Interviewer: The target is a DUF5678 domain-containing protein.

Its sequence: MSKEEIVKKNLDLHAEFMRYAFEHPGVFDQIPKGATLVILPDDEPELYKENLKVVEAQKAKGLPVVIVRMQVPKPVVPSLEVVGA

The starting binder: PSIREIKNFIKMVIRLVVKNLKLLFGPLSPKMVNEIKKHIRRVIRLAARHFGVSEKELDEEEMFRVLQEALN

Backbone model:
Amino acid sequence: MSKEEIVKKNLDLHAEFMRYAFEHPGVFDQIPKGATLVILPDDEPELYKENLKVVEAQKAKGLPVVIVRMQVPKPVVPSLEVVGA
Amino acid sequence: PSIREIKNFIKMVIRLVVKNLKLLFGPLSPKMVNEIKKHIRRVIRLAARHFGVSEKELDEEEMFRVLQEALN
Repeated sequence: MSKEEIVKKNLDLHAEFMRYAFEHPGVFDQIPKGATLVILPDDEPELYKENLKVVEAQKAKGLPVVIVRMQVPKPVVPSLEVVGA
Repeated sequence: PSIREIKNFIKMVIRLVVKNLKLLFGPLSPKMVNEIKKHIRRVIRLAARHFGVSEKELDEEEMFRVLQEALN
């Protein structure tokens, strides 16, 4: 996975976290001041592994980390069926 | 929420995203910065649609200034 691809996928995850946060603005009250927020996508093993490096590095420094666990949103792919034609 | 509250929310997200990406990669390349700018435009559009406000009210230029500050 290229650096550009990791960046794009992380930005997509943050966009989906933003959608949740718009409806639940109190979620940011759970983030300690100065903490690093890291999203771990359970269904994207390569991205999960890359983002986990940030978690481990910050924990090793004794710095607070907030982990957001989520799954990558899947595209809605409609199935079309023509009847009576 | 007010326009100011929505804007502050977007600014917080920009700072969190940039901090995370700098921890992953160190200094961010111009190509990565361009991807972040595209993301900011997307976030502005999503917020405007969700809260029923105009994208103009959310001030894209101000968000890019926050991005630049976070990159420094």

Designer: Every structure and every effect on binding here is a computed prediction, not a measurement.

Interviewer: Where does the binder edit L24->Q land relative to the starting design?

Designer: On par, as predicted. Glutamine keeps leucine's contact with target V54 and adds hydrogen bonds to target N10 and N51, while binder L16 loses target L37. The new bonds may only repay the cost of taking an amide out of water. The start remains the working design.

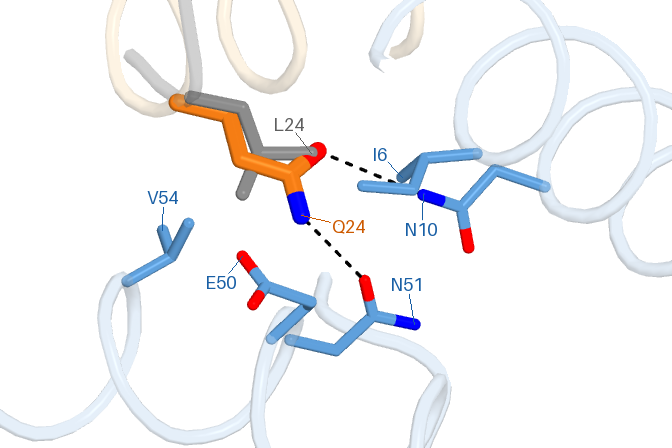
L24->Q, with the old side chain gray, the new one orange, and target residues including N10, N51 and V54 blue. Only one of the repeated predictions is pictured each time, with dashes for its possible hydrogen bonds; the discussion ignores those that don't recur across predictions.

Interviewer: I need a binder at least as good as the working design. Does F25->W clear that bar?

Designer: No, it is predicted to fall far short. Phenylalanine rests against target K3, I6 and V7. Tryptophan gains a backbone hydrogen bond to K3 but loses V7, so the larger ring probably fits this helix poorly. F25 stays.

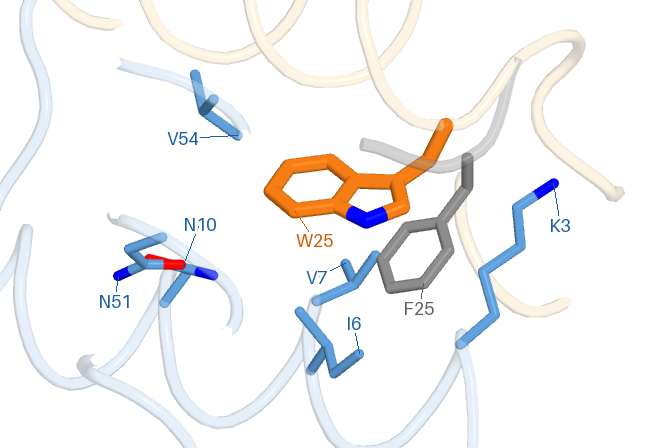
F25->W beside target K3, I6 and V7.

Interviewer: Does K31->H cost us anything in binding?

Designer: No, predicted binding holds. This lysine on the binder's second helix only grazes target E4. Histidine sits more closely against it, to no evident benefit, so we keep K31.

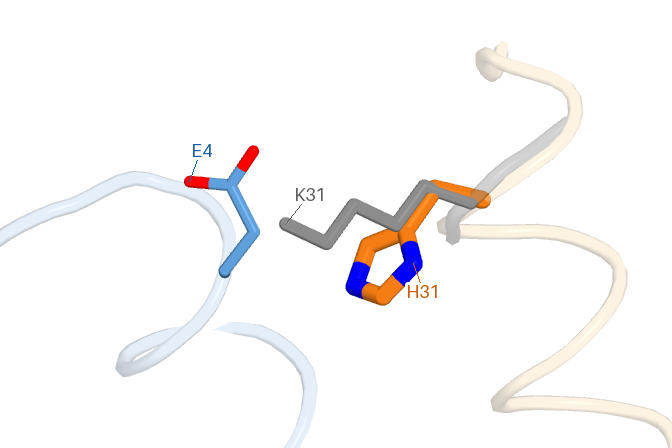
K31->H beside target E4.

Interviewer: Where does A47->F rank against the working design?

Designer: Far below it in the prediction. Alanine tucks against target F22, whereas phenylalanine leaves that ring and just brushes target R19. Binder H39 also loses target H14 and A15, and binder K19 loses its bond to target G34. The bulk seems to shift the binder, so A47 stays.

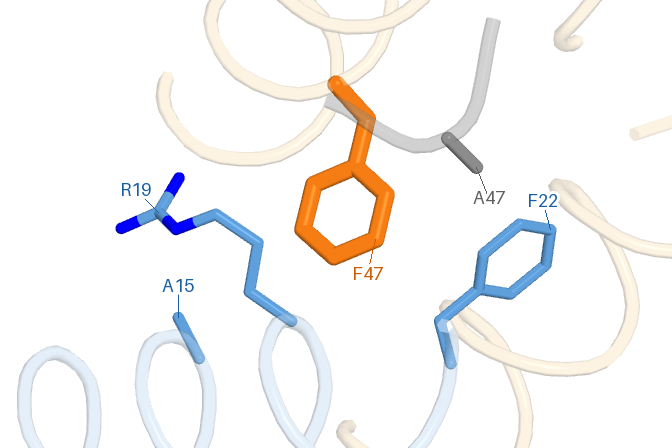
A47->F near target A15, R19 and F22.

Interviewer: Is K19->A/H50->V at least as good as the working design?

Designer: Yes, it is predicted to match it. Alanine gives up the hydrogen bond to the backbone of target G34, while valine covers target F22 and E23 as histidine does. That bond looks dispensable, though the edits could offset each other. Neither is kept.

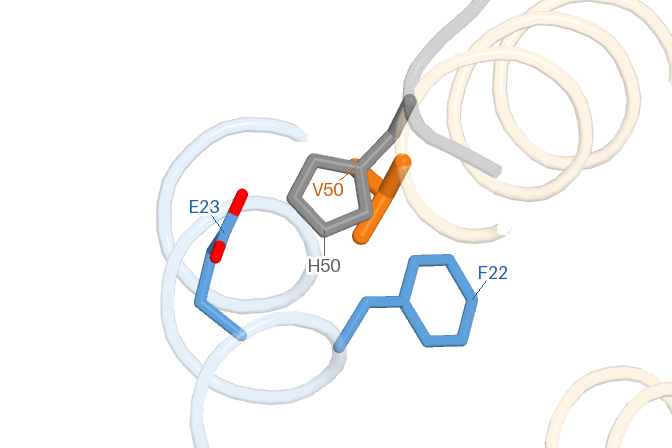
H50->V beside target F22 and E23.

Interviewer: Do we lose any binding with F9->M?

Designer: No, we gain predicted binding. On the binder's first helix, phenylalanine meets target M18, A21, F22 and F28. Methionine keeps the latter two and reaches target P25. Binder L16 also gains target I31, and binder V43 gains target F22. A flexible chain may let both helices settle better. M9 enters the working design.

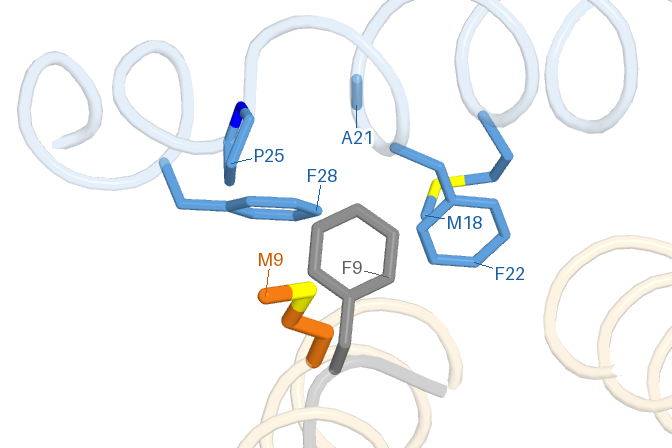
F9->M among target M18, A21, F22, P25 and F28.

Interviewer: Where does M12->E/E35->Y land?

Designer: Level with the working design, by the prediction. Glutamate at 12 still touches target F28. Tyrosine at 35 extends the contact from target K8 to E4 and V7, while binder V43 loses target F22. The broader coverage brings no net advantage, and neither edit carries forward.

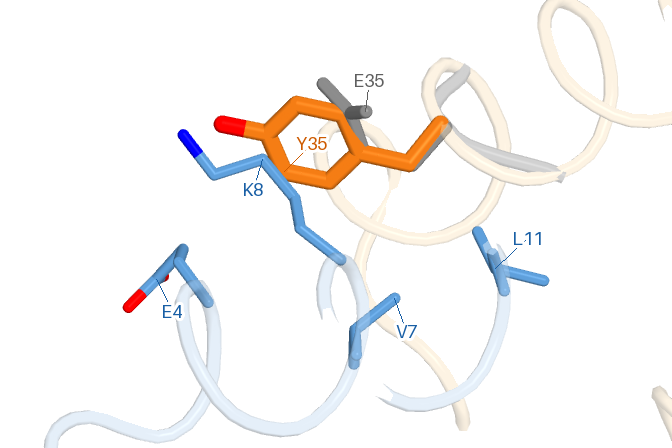
E35->Y near target E4, V7, K8 and L11.

Interviewer: Does V13->W/L46->M meet the standard of the working design?

Designer: Yes, and it is predicted to surpass it. Valine touches target M18 and F28; tryptophan lies against M18 and H14 and donates a hydrogen bond to the H14 backbone. Methionine keeps leucine's contact with target R19. Binder H39 loses several contacts, but binder I10 gains target F22. Tryptophan's reach may help, though the credit cannot be divided. Both edits are kept.

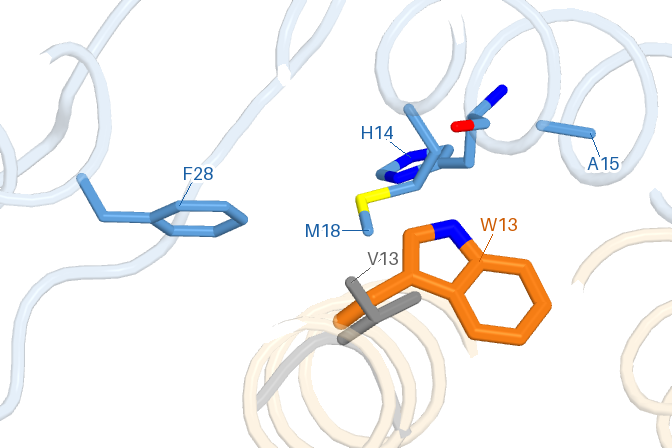
V13->W among target H14, A15, M18 and F28.

Interviewer: Is there a binding cost to M12->L/K19->L?

Designer: None is predicted. Leucine at 12 takes over methionine's contact with target F28. Leucine at 19 trades the bond to target G34 for contact with target T36. These look like even exchanges, and the working design is unchanged.

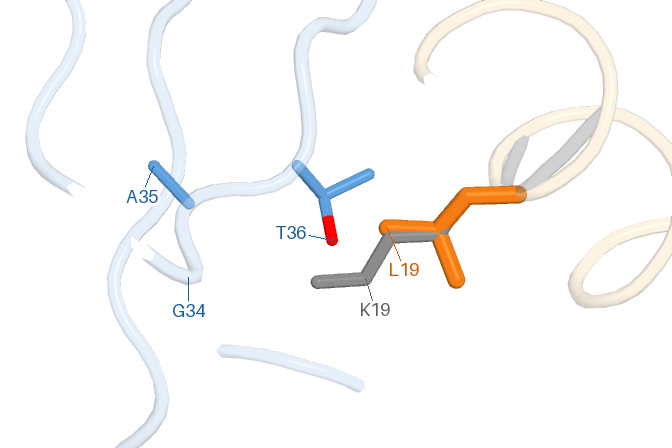
K19->L beside target G34, A35 and T36.

Interviewer: How does F25->W/V43->M compare with the working design?

Designer: It is predicted to land below it. Tryptophan again misses target V7. Methionine at 43 adds target M18 to valine's contacts with A15 and F22. Given how F25->W fares alone, it is the likelier culprit, but both edits are dropped.

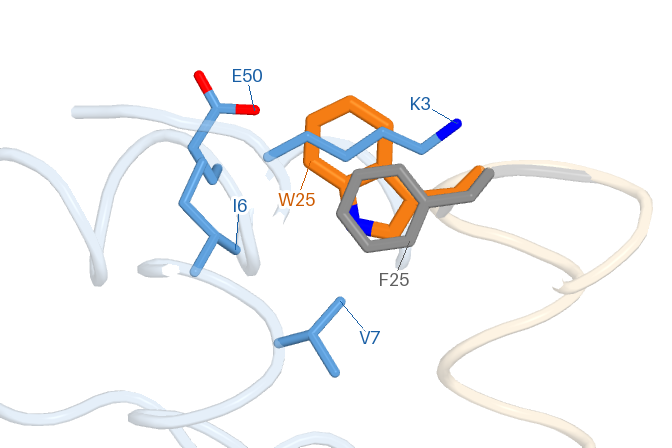
F25->W near target K3, I6, V7 and E50.

Interviewer: Does I10->E/H50->N clear the bar?

Designer: No, the prediction puts it far short. Binder I10 and H50 both lean on target F22, and H50 also on E23. Neither replacement holds a lasting contact, and binder W13 loses its bond to target H14. These polar side chains probably cover the aromatic ring poorly, though either could bear most of the blame. Neither is kept.

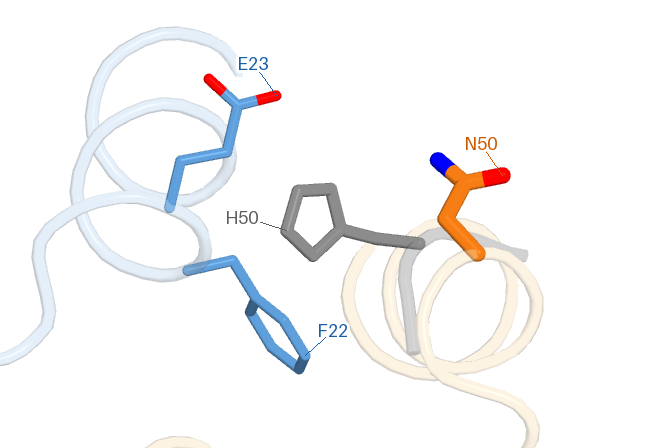
H50->N near target F22 and E23.

Interviewer: Does R42->W/A47->L cost us binding?

Designer: Yes, a great deal of predicted binding is lost. Arginine forms a salt bridge with target D12, whereas tryptophan only skims target A15 and R19. Leucine still touches target F22, but binder I10 comes off that ring. The lost charge pair and crowding at 47 are both plausible causes. We keep R42 and A47.

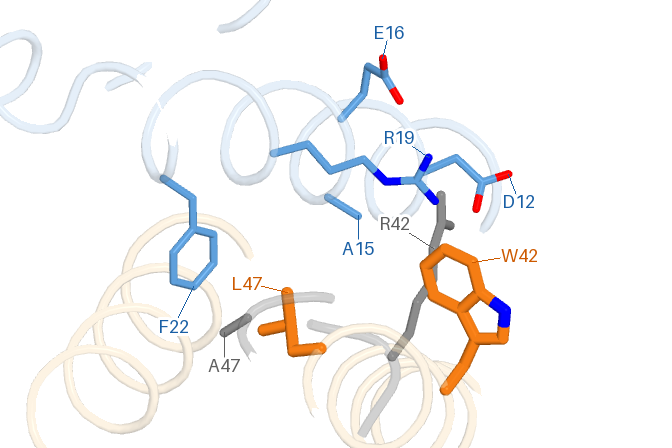
R42->W/A47->L near target D12, A15, R19 and F22.

Interviewer: Where does K38->R/R65->Q stand?

Designer: On par with the working design in the prediction. These positions, on the binder's second and third helices, have no stable contact with the target before or after, which probably explains the tie. Neither edit is adopted.

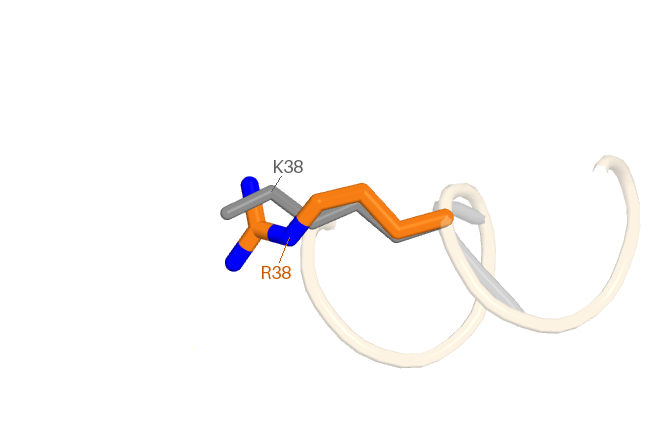
K38->R, with no target residue close enough to be drawn.

Interviewer: Does L24->Q/H50->F measure up to the working design?

Designer: Yes, it is a predicted match. Glutamine again bonds to target N10 and N51, and phenylalanine takes histidine's place against target F22 and E23. Binder M46 gains F22 as binder I10 and V43 lose it, so the packing seems merely redistributed. The working design stands.

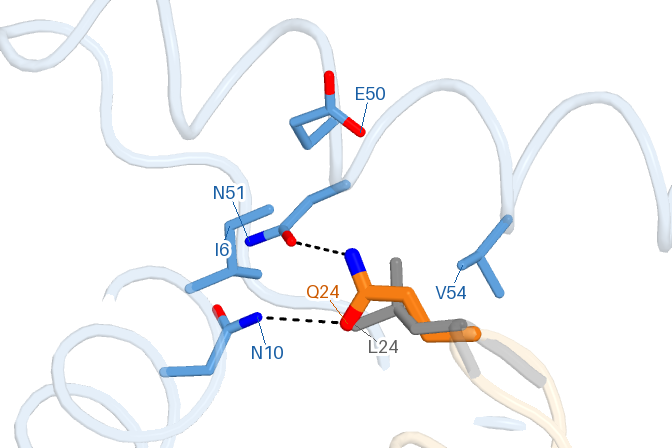
L24->Q among target N10, E50, N51 and V54.

Interviewer: Does L24->Q alone cost anything in the current working design?

Designer: No, computed binding holds. The same hydrogen bonds form, contact with target V54 persists, and binder L16 gains target F28. This partly polar site apparently accepts an amide as readily as a hydrocarbon. L24 stays.

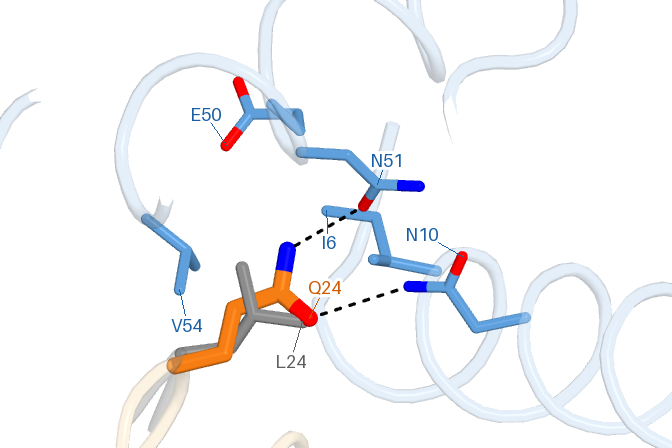
L24->Q near target I6, N10, N51 and V54.

Interviewer: Where does W13->D/N20->L land relative to the working design?

Designer: Above it, according to the prediction. Aspartate gives up tryptophan's packing and backbone bond at target H14, but makes its own hydrogen bond to that residue and still touches target M18. Leucine exchanges asparagine's bond to the backbone of target L37 for contact with target N10 and V54. Binder H39 regains target H14 and its bond to the backbone of target L11. A smaller residue at 13 may make room for H39, and leucine may bury more surface, but neither effect is isolated. Both edits carry forward.

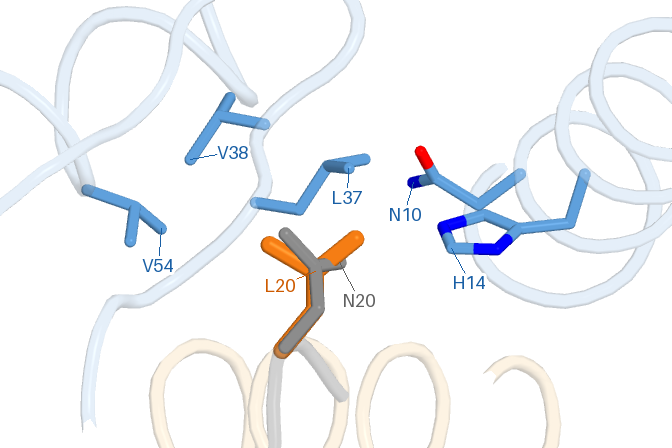
N20->L among target N10, H14, L37, V38 and V54.

Interviewer: Is K19->Y at least as good as that design?

Designer: Yes, it is predicted to equal it. Tyrosine drops the bond to target G34 and lies against target T36, which binder L23 then loses. One contact seems simply to replace another, so K19 stays.

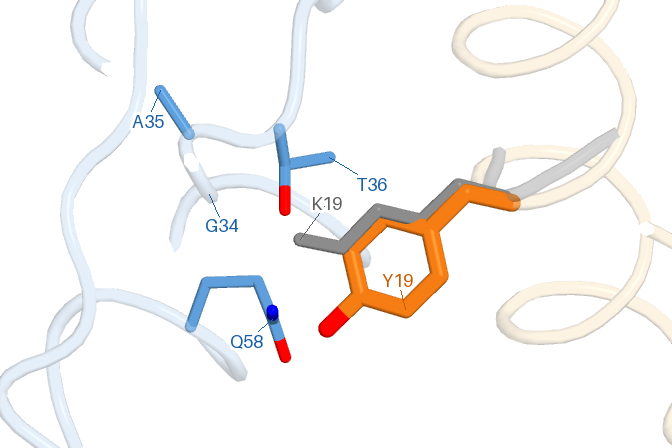
K19->Y near target G34, A35, T36 and Q58.

Interviewer: Do we give up any binding with L20->H?

Designer: No, binding is expected to hold. Histidine keeps target V54 and meets V38 and N51 in place of N10. This mix of polar and nonpolar neighbours appears to suit either side chain. We keep L20.

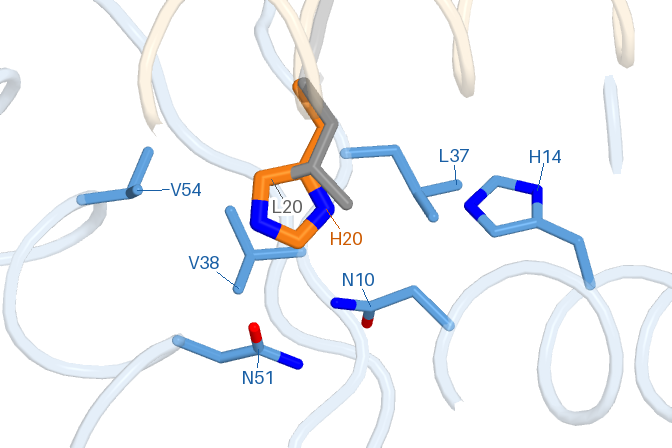
L20->H among target N10, V38, N51 and V54.

Interviewer: Where does D13->L/A47->M come out?

Designer: Below the working design in predicted binding. Leucine touches target H14 and M18 but cannot make aspartate's hydrogen bond. Methionine keeps target F22 and adds M18, while binder V43 loses M18 and binder M9 loses target P25. The missing bond may matter, and crowding would fit the other enlargements of A47. Neither edit is kept.

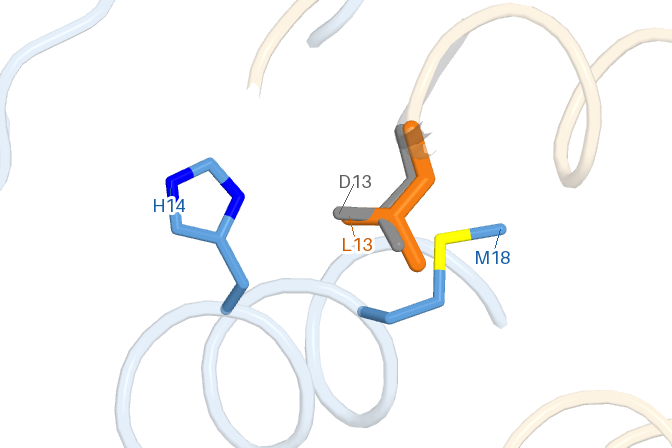
D13->L beside target H14 and M18.

Interviewer: Which design is best overall?

Designer: The one carrying F9->M/V13->D/N20->L/L46->M. It is predicted to bind far better than the start, and its interface is modelled with confidence.

Its sequence: PSIREIKNMIKMDIRLVVKLLKLLFGPLSPKMVNEIKKHIRRVIRMAARHFGVSEKELDEEEMFRVLQEALN

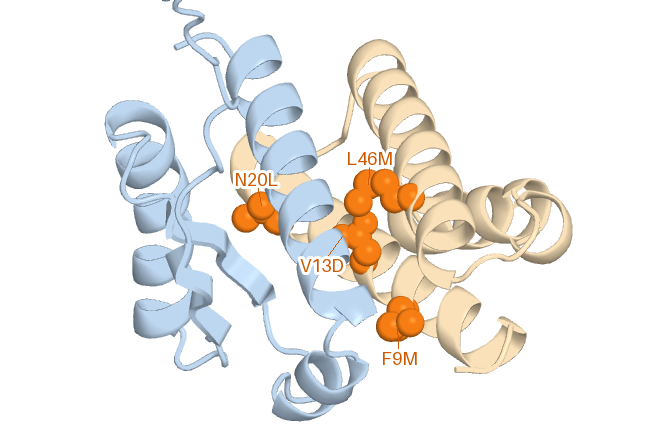
The final complex, with the target pale blue, the binder pale orange and the side chains that differ from the start as orange spheres.

Interviewer: What does this target want from a binder?

Designer: The predictions favor two helices presenting a mostly nonpolar face. Around target F22 and F28, they prefer flexible methionine to phenylalanine at binder position 9 and a small alanine at 47, with binder V43, H50 and F51 also against F22. At the other end, they favor phenylalanine at 25 across target K3, I6 and V7, while leucines at 20, 23 and 24 gather around target V54.

In between, the favored design has polar anchors: binder D13 bonds to target H14, binder H39 to the backbone of target L11, and binder R42 pairs with target D12. Support for binder D13, L20 and M46 comes from paired edits, and histidine serves as well as leucine at 20.

The predictions argue against bulk at 47 and tryptophan at 25. Less certainly, since the edits come in pairs, they argue against removing binder R42 or losing contact with target F22 at both 10 and 50. Binder positions 19, 24 and 31 tolerate the changes tried, but new contacts there bring no predicted gain.